# Side-chain replacements in a nanobody against the DAC domain of DisA

The starting design is a 117-residue nanobody modelled against the DAC domain of the DNA integrity scanning protein DisA from Clostridium botulinum. It lays an extended segment alongside a target strand and covers the neighbouring helix with hydrophobic side chains.

Target sequence: DKELMNILKIMAPGTPLREGLENILRAKTGGLLILGDSDQILKLVDGGFKINSEYSPSYVYELAKMDGSIVLSSDLKKILCANAQLIPDSSIPTFETGTRHRTADRVAKQTGAIVIAISQRRNIITVYKGGIKYVLRDS

Starting design: QLQLVESGGGLVQAGGSLRLSCTASGSTYSMGWFRQGPGKEREFVASIVTSSGETYYVDSVKGRFTISRDNAKNTLYLQMNSLKSEDTAVYYCAAITRSGSIVELHWGKGTRVTVSS

This is the structural model for those sequences.
Amino acid sequence: DKELMNILKIMAPGTPLREGLENILRAKTGGLLILGDSDQILKLVDGGFKINSEYSPSYVYELAKMDGSIVLSSDLKKILCANAQLIPDSSIPTFETGTRHRTADRVAKQTGAIVIAISQRRNIITVYKGGIKYVLRDS
Amino acid sequence: QLQLVESGGGLVQAGGSLRLSCTASGSTYSMGWFRQGPGKEREFVASIVTSSGETYYVDSVKGRFTISRDNAKNTLYLQMNSLKSEDTAVYYCAAITRSGSIVELHWGKGTRVTVSS
Repeated sequence: DKELMNILKIMAPGTPLREGLENILRAKTGGLLILGDSDQILKLVDGGFKINSEYSPSYVYELAKMDGSIVLSSDLKKILCANAQLIPDSSIPTFETGTRHRTADRVAKQTGAIVIAISQRRNIITVYKGGIKYVLRDS
Repeated sequence: QLQLVESGGGLVQAGGSLRLSCTASGSTYSMGWFRQGPGKEREFVASIVTSSGETYYVDSVKGRFTISRDNAKNTLYLQMNSLKSEDTAVYYCAAITRSGSIVELHWGKGTRVTVSS
């Protein structure tokens, strides 16, 4: 499955994206990241700070200390904005219980984007795409 | 929680062979191998779908590497033949478990393969 393989590739330990997510997890700040800059995605983004810098695990670590979400470019090379609120259609169903994870699931369903929620409390990174929930595990 | 234990890495001369193993502690939807060479990002090598046996390979290893699985032992193998220096890497086992719309991605700790010229 091409989609599943792509998620495995970009989320694999040791990739620049995974390093950033692990940094956020260790900082215990939580996080919400959306991968993509299509018009459909940008319509859901409210407020925040324009960043438009090269992606780095250390930058995303620092930016995640602010509330809200981080928007990455579709090619994962740039951080577009931080501290942004994602406002998906509230009628989109979700089984998630926490606000961050509910938002992530709804945005992923609405836009088709990959959305990542990081729970500091549960020490877990969850990826949402197209109604499928991908939970990142290490042995 | 699913556990993955790799073995079989080592030092081998160019042109040689090694067989890597990865034992999973439970059922999987699919399993595969990734590798990370010096100064490189981790990249896909090969995978196998547990139920169908369907296999996939990156072009650079086709004809040289064979992925297989012993279903009774929950063990994944990677037979690596005609090894080249560019195959030097830490090889990581990966496994996917699936229950409906929930997918879990699991990664092993890796086993080191060094190919000397």

Numbering is sequential along each chain and follows no antibody scheme. Binder Ser101, Val103, Leu105 and Trp107 form backbone hydrogen bonds with target Lys133, Val135, Arg137 and Ser139. Binder Phe34, Ile96, Leu105 and Trp107 gather around Leu8 of the target helix, while Glu104 and His106 lie against target Arg137. All structures and changes in binding described here are computed predictions, and none has been measured.

## Glutamate 104 to methionine

Replacing glutamate 104 with methionine is predicted to make the binder bind far worse. Glutamate forms a salt bridge with Arg137, in the target's terminal loop, which uncharged methionine cannot do. That loss is a plausible cause, but the variant cannot be placed reliably on the target, so its contacts are unknown. The starting design remains the current lead.

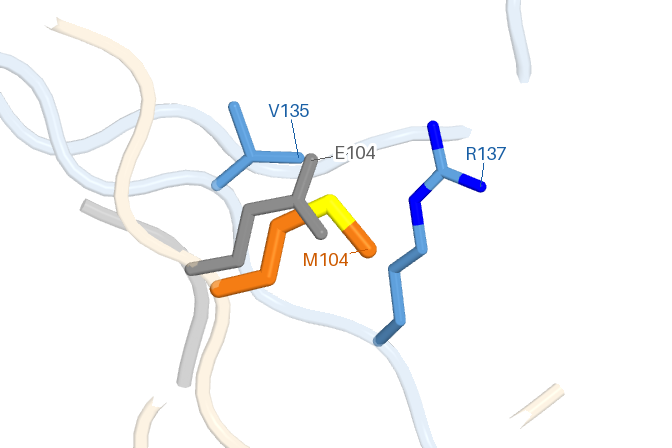
Glutamate 104 to methionine beside target Val135 and Arg137, with the old side chain gray, the new one orange and target residues blue. The close-ups each come from a single predicted structure, whose polar contacts are dashed; the text goes by what most predictions agree on, which may be fewer bonds.

## Serine 30 to isoleucine and histidine 106 to phenylalanine

Changing serine 30 to isoleucine and histidine 106 to phenylalanine is expected to leave the nanobody better able to bind. Ser30 has no lasting contact, whereas Ile30 reaches target Asp1 and Met5, and neighbouring Tyr29 gains contacts with target Asp1 and Leu4. Phe106 rests against target Arg137, as histidine does. This comparison cannot apportion the gain, and both replacements enter the current lead.

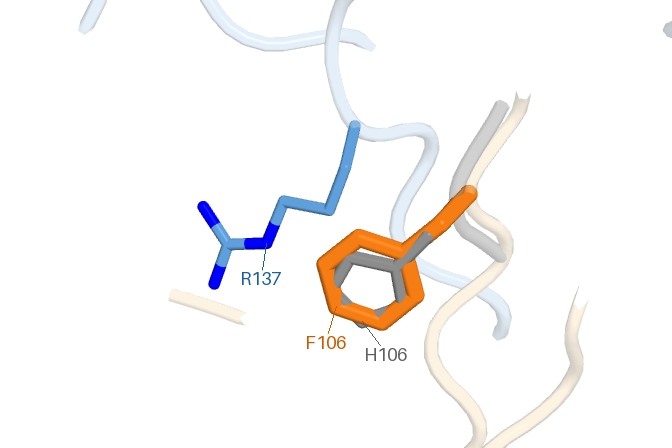
Histidine 106 to phenylalanine, with target Arg137.

## Phenylalanine 106 to histidine

With phenylalanine 106 returned to histidine, predicted binding is far weaker than for the current lead. Either ring touches target Arg137, although binder Tyr29 loses its hydrogen bond to target Asp1, and Ile30 its contact with target Met5. The reversal isolates a contribution from phenylalanine, perhaps because its larger, less polar ring better suits the arginine. Phe106 stays.

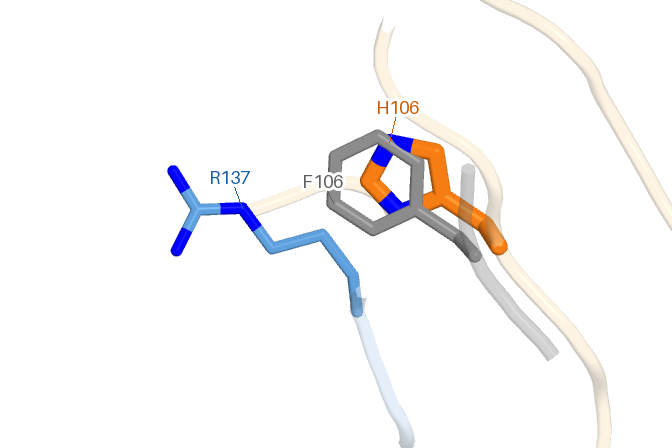
Phenylalanine 106 to histidine, with target Arg137.

## Serine 101 to arginine

Once serine 101 becomes arginine, binding is expected to increase. Arg101 preserves the backbone pairing with target Lys133 and adds a hydrogen bond to the backbone of Gly131, in a target loop. Its longer reach may account for the gain, which comes despite lost contacts at binder Tyr29 and Ile30. This variant becomes the current lead.

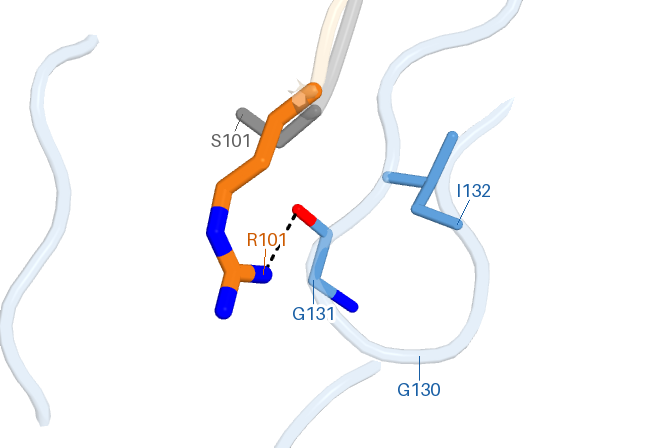
Serine 101 to arginine, near target Gly130, Gly131 and Ile132.

## Arginine 101 to phenylalanine and leucine 105 to methionine

The binder bearing arginine 101 to phenylalanine and leucine 105 to methionine is predicted to perform much like the current lead. Phe101 keeps the backbone pairing but gives up the bond to target Gly131. Met105 retains leucine's contacts with target Leu8 and Leu136 and adds Ile7 and Tyr134. The effects may cancel, or both may be small. Neither replacement is kept.

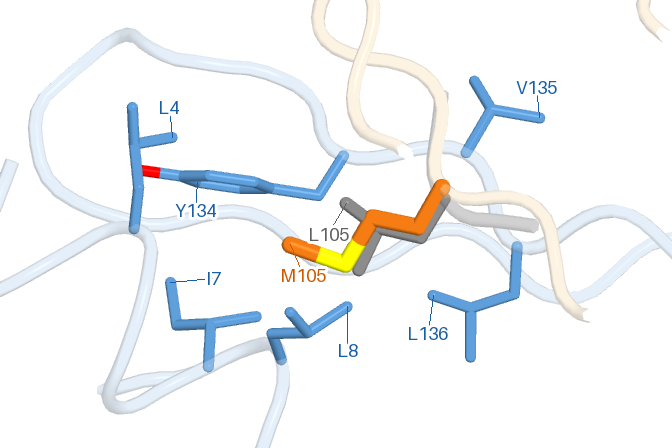
Leucine 105 to methionine, among target Ile7, Leu8, Tyr134 and Leu136.

## Phenylalanine 106 to aspartate

Replacing phenylalanine 106 with aspartate makes computed binding far worse. Despite its complementary charge, aspartate forms no stable contact with target Arg137. That arginine also loses its salt bridge to binder Glu104 and its backbone bond to Leu105, suggesting that a second acid here disturbs the surrounding interface. The current lead is unchanged.

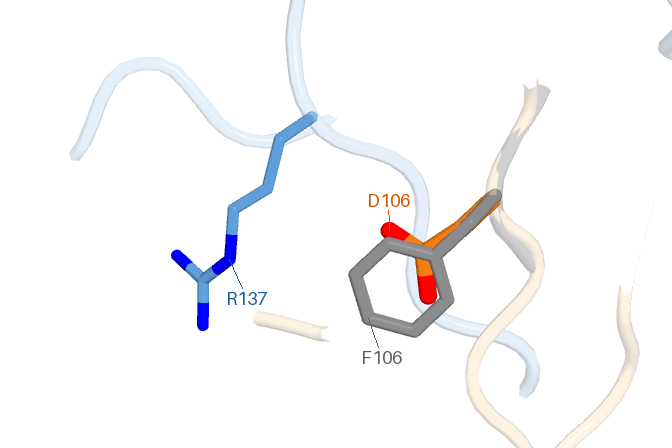
Phenylalanine 106 to aspartate, with target Arg137.

## Leucine 105 to phenylalanine

The leucine 105 to phenylalanine variant is predicted to be less able to bind. The ring adds contacts with target Ile7 and Tyr134, but the backbone bond to Arg137 disappears, as does a bond from binder Trp107 to target Ser139. Methionine reaches the same residues while keeping its backbone bonds, so rigid bulk may be displacing the paired segment. Leu105 is retained.

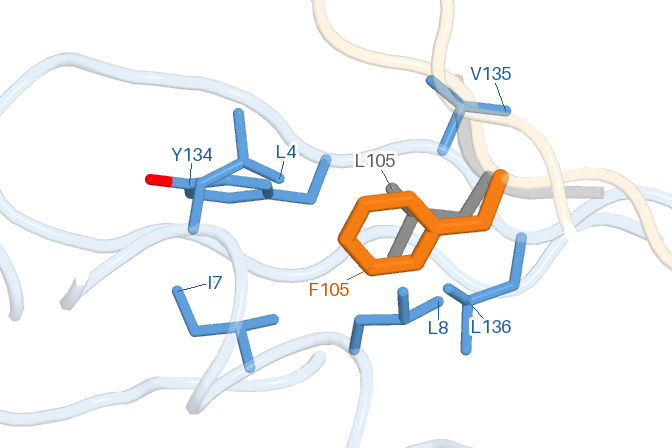
Leucine 105 to phenylalanine, among target Ile7, Leu8, Tyr134 and Leu136.

## Isoleucine 102 to threonine

With isoleucine 102 changed to threonine, modelled binding is weaker than for the current lead. Isoleucine only grazes Lys133 and Val135 on the target strand, whereas threonine settles against Lys133, and further contacts appear elsewhere. These gains do not explain the decline. Ile102 stays.

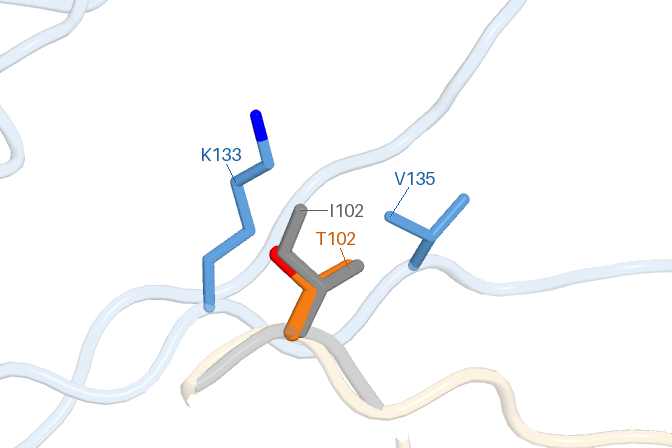
Isoleucine 102 to threonine, beside target Lys133 and Val135.

## Alanine 94 to isoleucine

Once alanine 94 becomes isoleucine, binding is expected to rise above that of the current lead. The contacts offer no clear reason: alanine sits against target Leu8, while isoleucine only brushes it. Elsewhere, binder Leu4 gains contact with target Ser139 and binder Phe34 loses target Lys9, so the larger side chain may act indirectly, through the nanobody's own packing. Ile94 is carried forward.

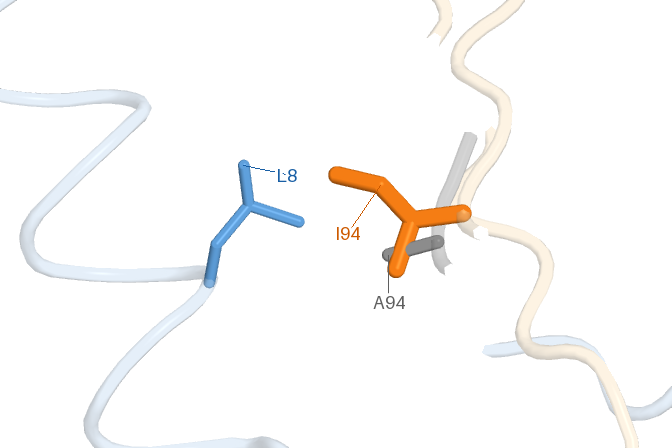
Alanine 94 to isoleucine, with target Leu8.

## Phenylalanine 106 to histidine, alongside Arg101 and Ile94

The binder bearing phenylalanine 106 to histidine in this newer background is predicted to underperform the current lead. Histidine still meets target Arg137, but binder Leu4 and Phe34 part from target Ser139 and Met5, respectively. The penalty is smaller than before, yet the preference for phenylalanine holds, and it is kept.

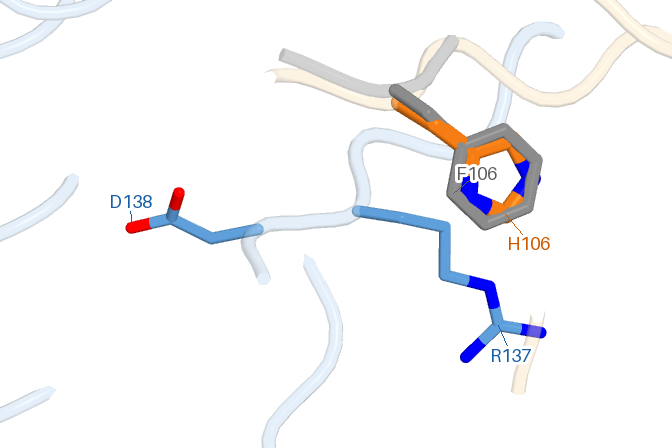
Phenylalanine 106 to histidine, with target Arg137 and Asp138.

## Isoleucine 96 to leucine

Replacing isoleucine 96 with leucine worsens predicted binding. Isoleucine contacts Leu4 of the target helix, and leucine reaches Leu8 as well. However, binder Leu4, Phe34 and Arg42 lose contacts, even as Glu41 gains a salt bridge with target Lys9. The altered branching may shift how the nanobody sits on the helix. Ile96 is retained.

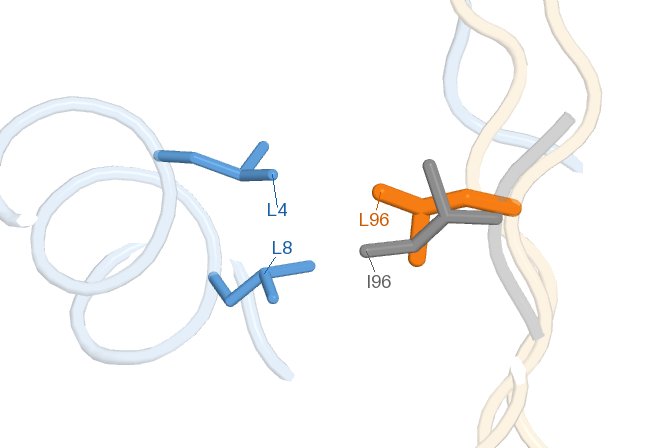
Isoleucine 96 to leucine, beside target Leu4 and Leu8.

## Arginine 98 to tryptophan

The arginine 98 to tryptophan variant is expected to bind about as well as the current lead. Arginine skims target Ile132, and tryptophan makes similarly faint contact with Asp1, Leu4 and Ile132. Neither seems engaged enough for its chemistry to matter, and Arg98 stays.

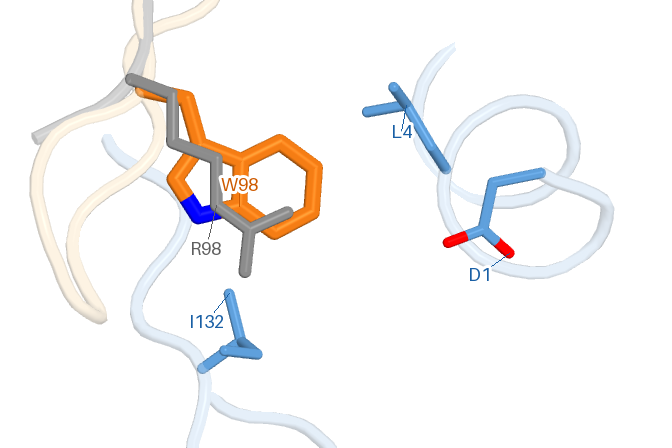
Arginine 98 to tryptophan, near target Asp1, Leu4 and Ile132.

## Threonine 50 to tryptophan

With threonine 50 changed to tryptophan, computed binding is about the same. Neither residue makes a persistent target contact, which probably explains why added hydrophobic surface brings nothing. The replacement is not adopted.

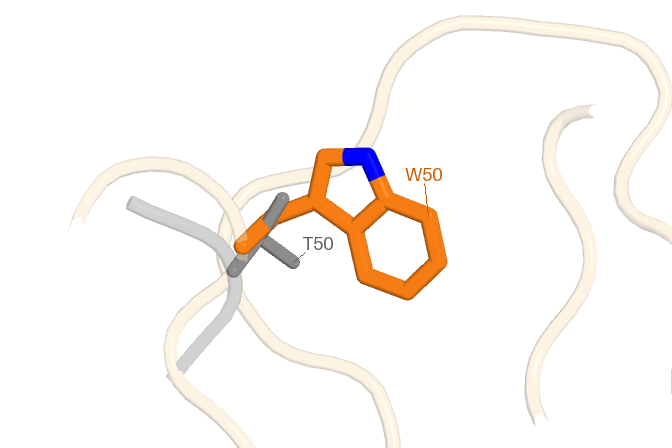
Threonine 50 to tryptophan, with no target residue close enough to draw.

## Glutamate 104 to serine

Once glutamate 104 becomes serine, binding is expected to decrease slightly. The short side chain scarcely reaches target Val135 and Arg137, and the salt bridge is gone. A new bridge between binder Glu41 and target Lys9 may partly compensate. Glu104 remains.

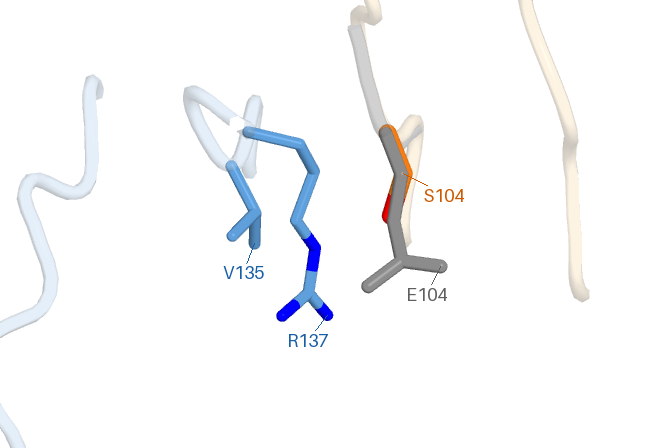
Glutamate 104 to serine, beside target Val135 and Arg137.

## Glutamate 104 to isoleucine

The binder bearing glutamate 104 to isoleucine falls short of the current lead in predicted binding. Isoleucine lies against target Val135 and Arg137 but cannot pair with the arginine's charge. Together with methionine and serine, it suggests that this site tolerates a small polar substitute better than a hydrophobic one. Glutamate is kept.

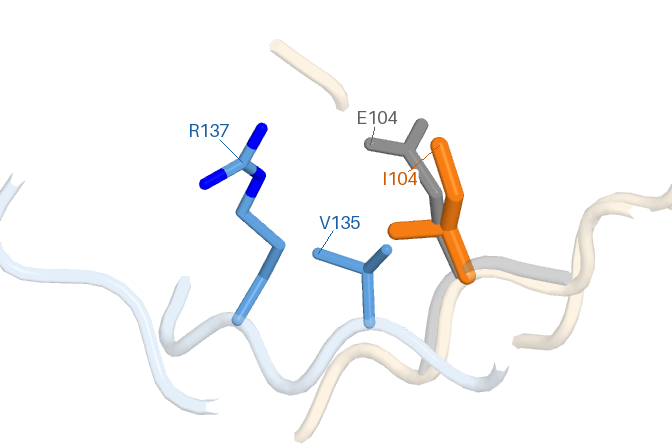
Glutamate 104 to isoleucine, beside target Val135 and Arg137.

## The final design and the target's preferences

The best-ranked design combines serine 30 to isoleucine, alanine 94 to isoleucine, serine 101 to arginine and histidine 106 to phenylalanine. Its interface is confidently modelled, and it is predicted to bind far better than the starting design.

Final design: QLQLVESGGGLVQAGGSLRLSCTASGSTYIMGWFRQGPGKEREFVASIVTSSGETYYVDSVKGRFTISRDNAKNTLYLQMNSLKSEDTAVYYCIAITRSGRIVELFWGKGTRVTVSS

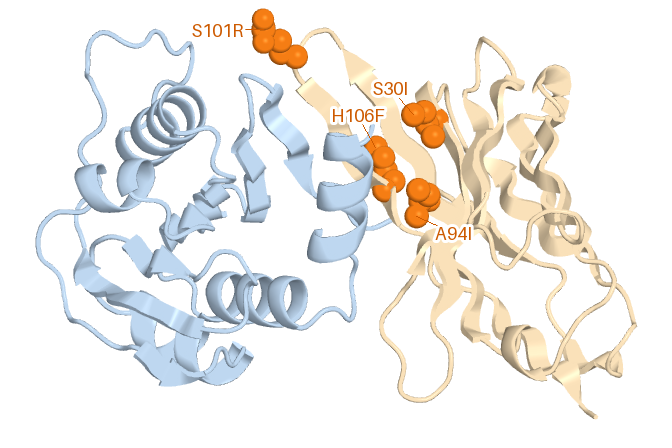
The final complex, with the target pale blue, the binder pale orange and side chains that differ from the start as orange spheres.

The predictions favor a binder whose residues 101 to 107 pair with the target backbone from Lys133 to Ser139, while hydrophobic Phe34, Phe44, Ile96, Leu105 and Trp107 cover the target helix. Target Arg137 is best served by glutamate at binder position 104 and phenylalanine at 106. Arginine is preferred to serine at 101, although its bond to target Gly131 is absent from the final model. Isoleucine is favored at 94, 96 and 102 for reasons the contacts leave unclear, and its value at 30 is never isolated.

The predictions disfavor hydrophobic residues at 104, histidine or aspartate at 106 and phenylalanine at 105, and show no benefit from tryptophan at 50 or 98. Extra contacts appear to matter less than preserving the backbone pairing and the partners of target Arg137.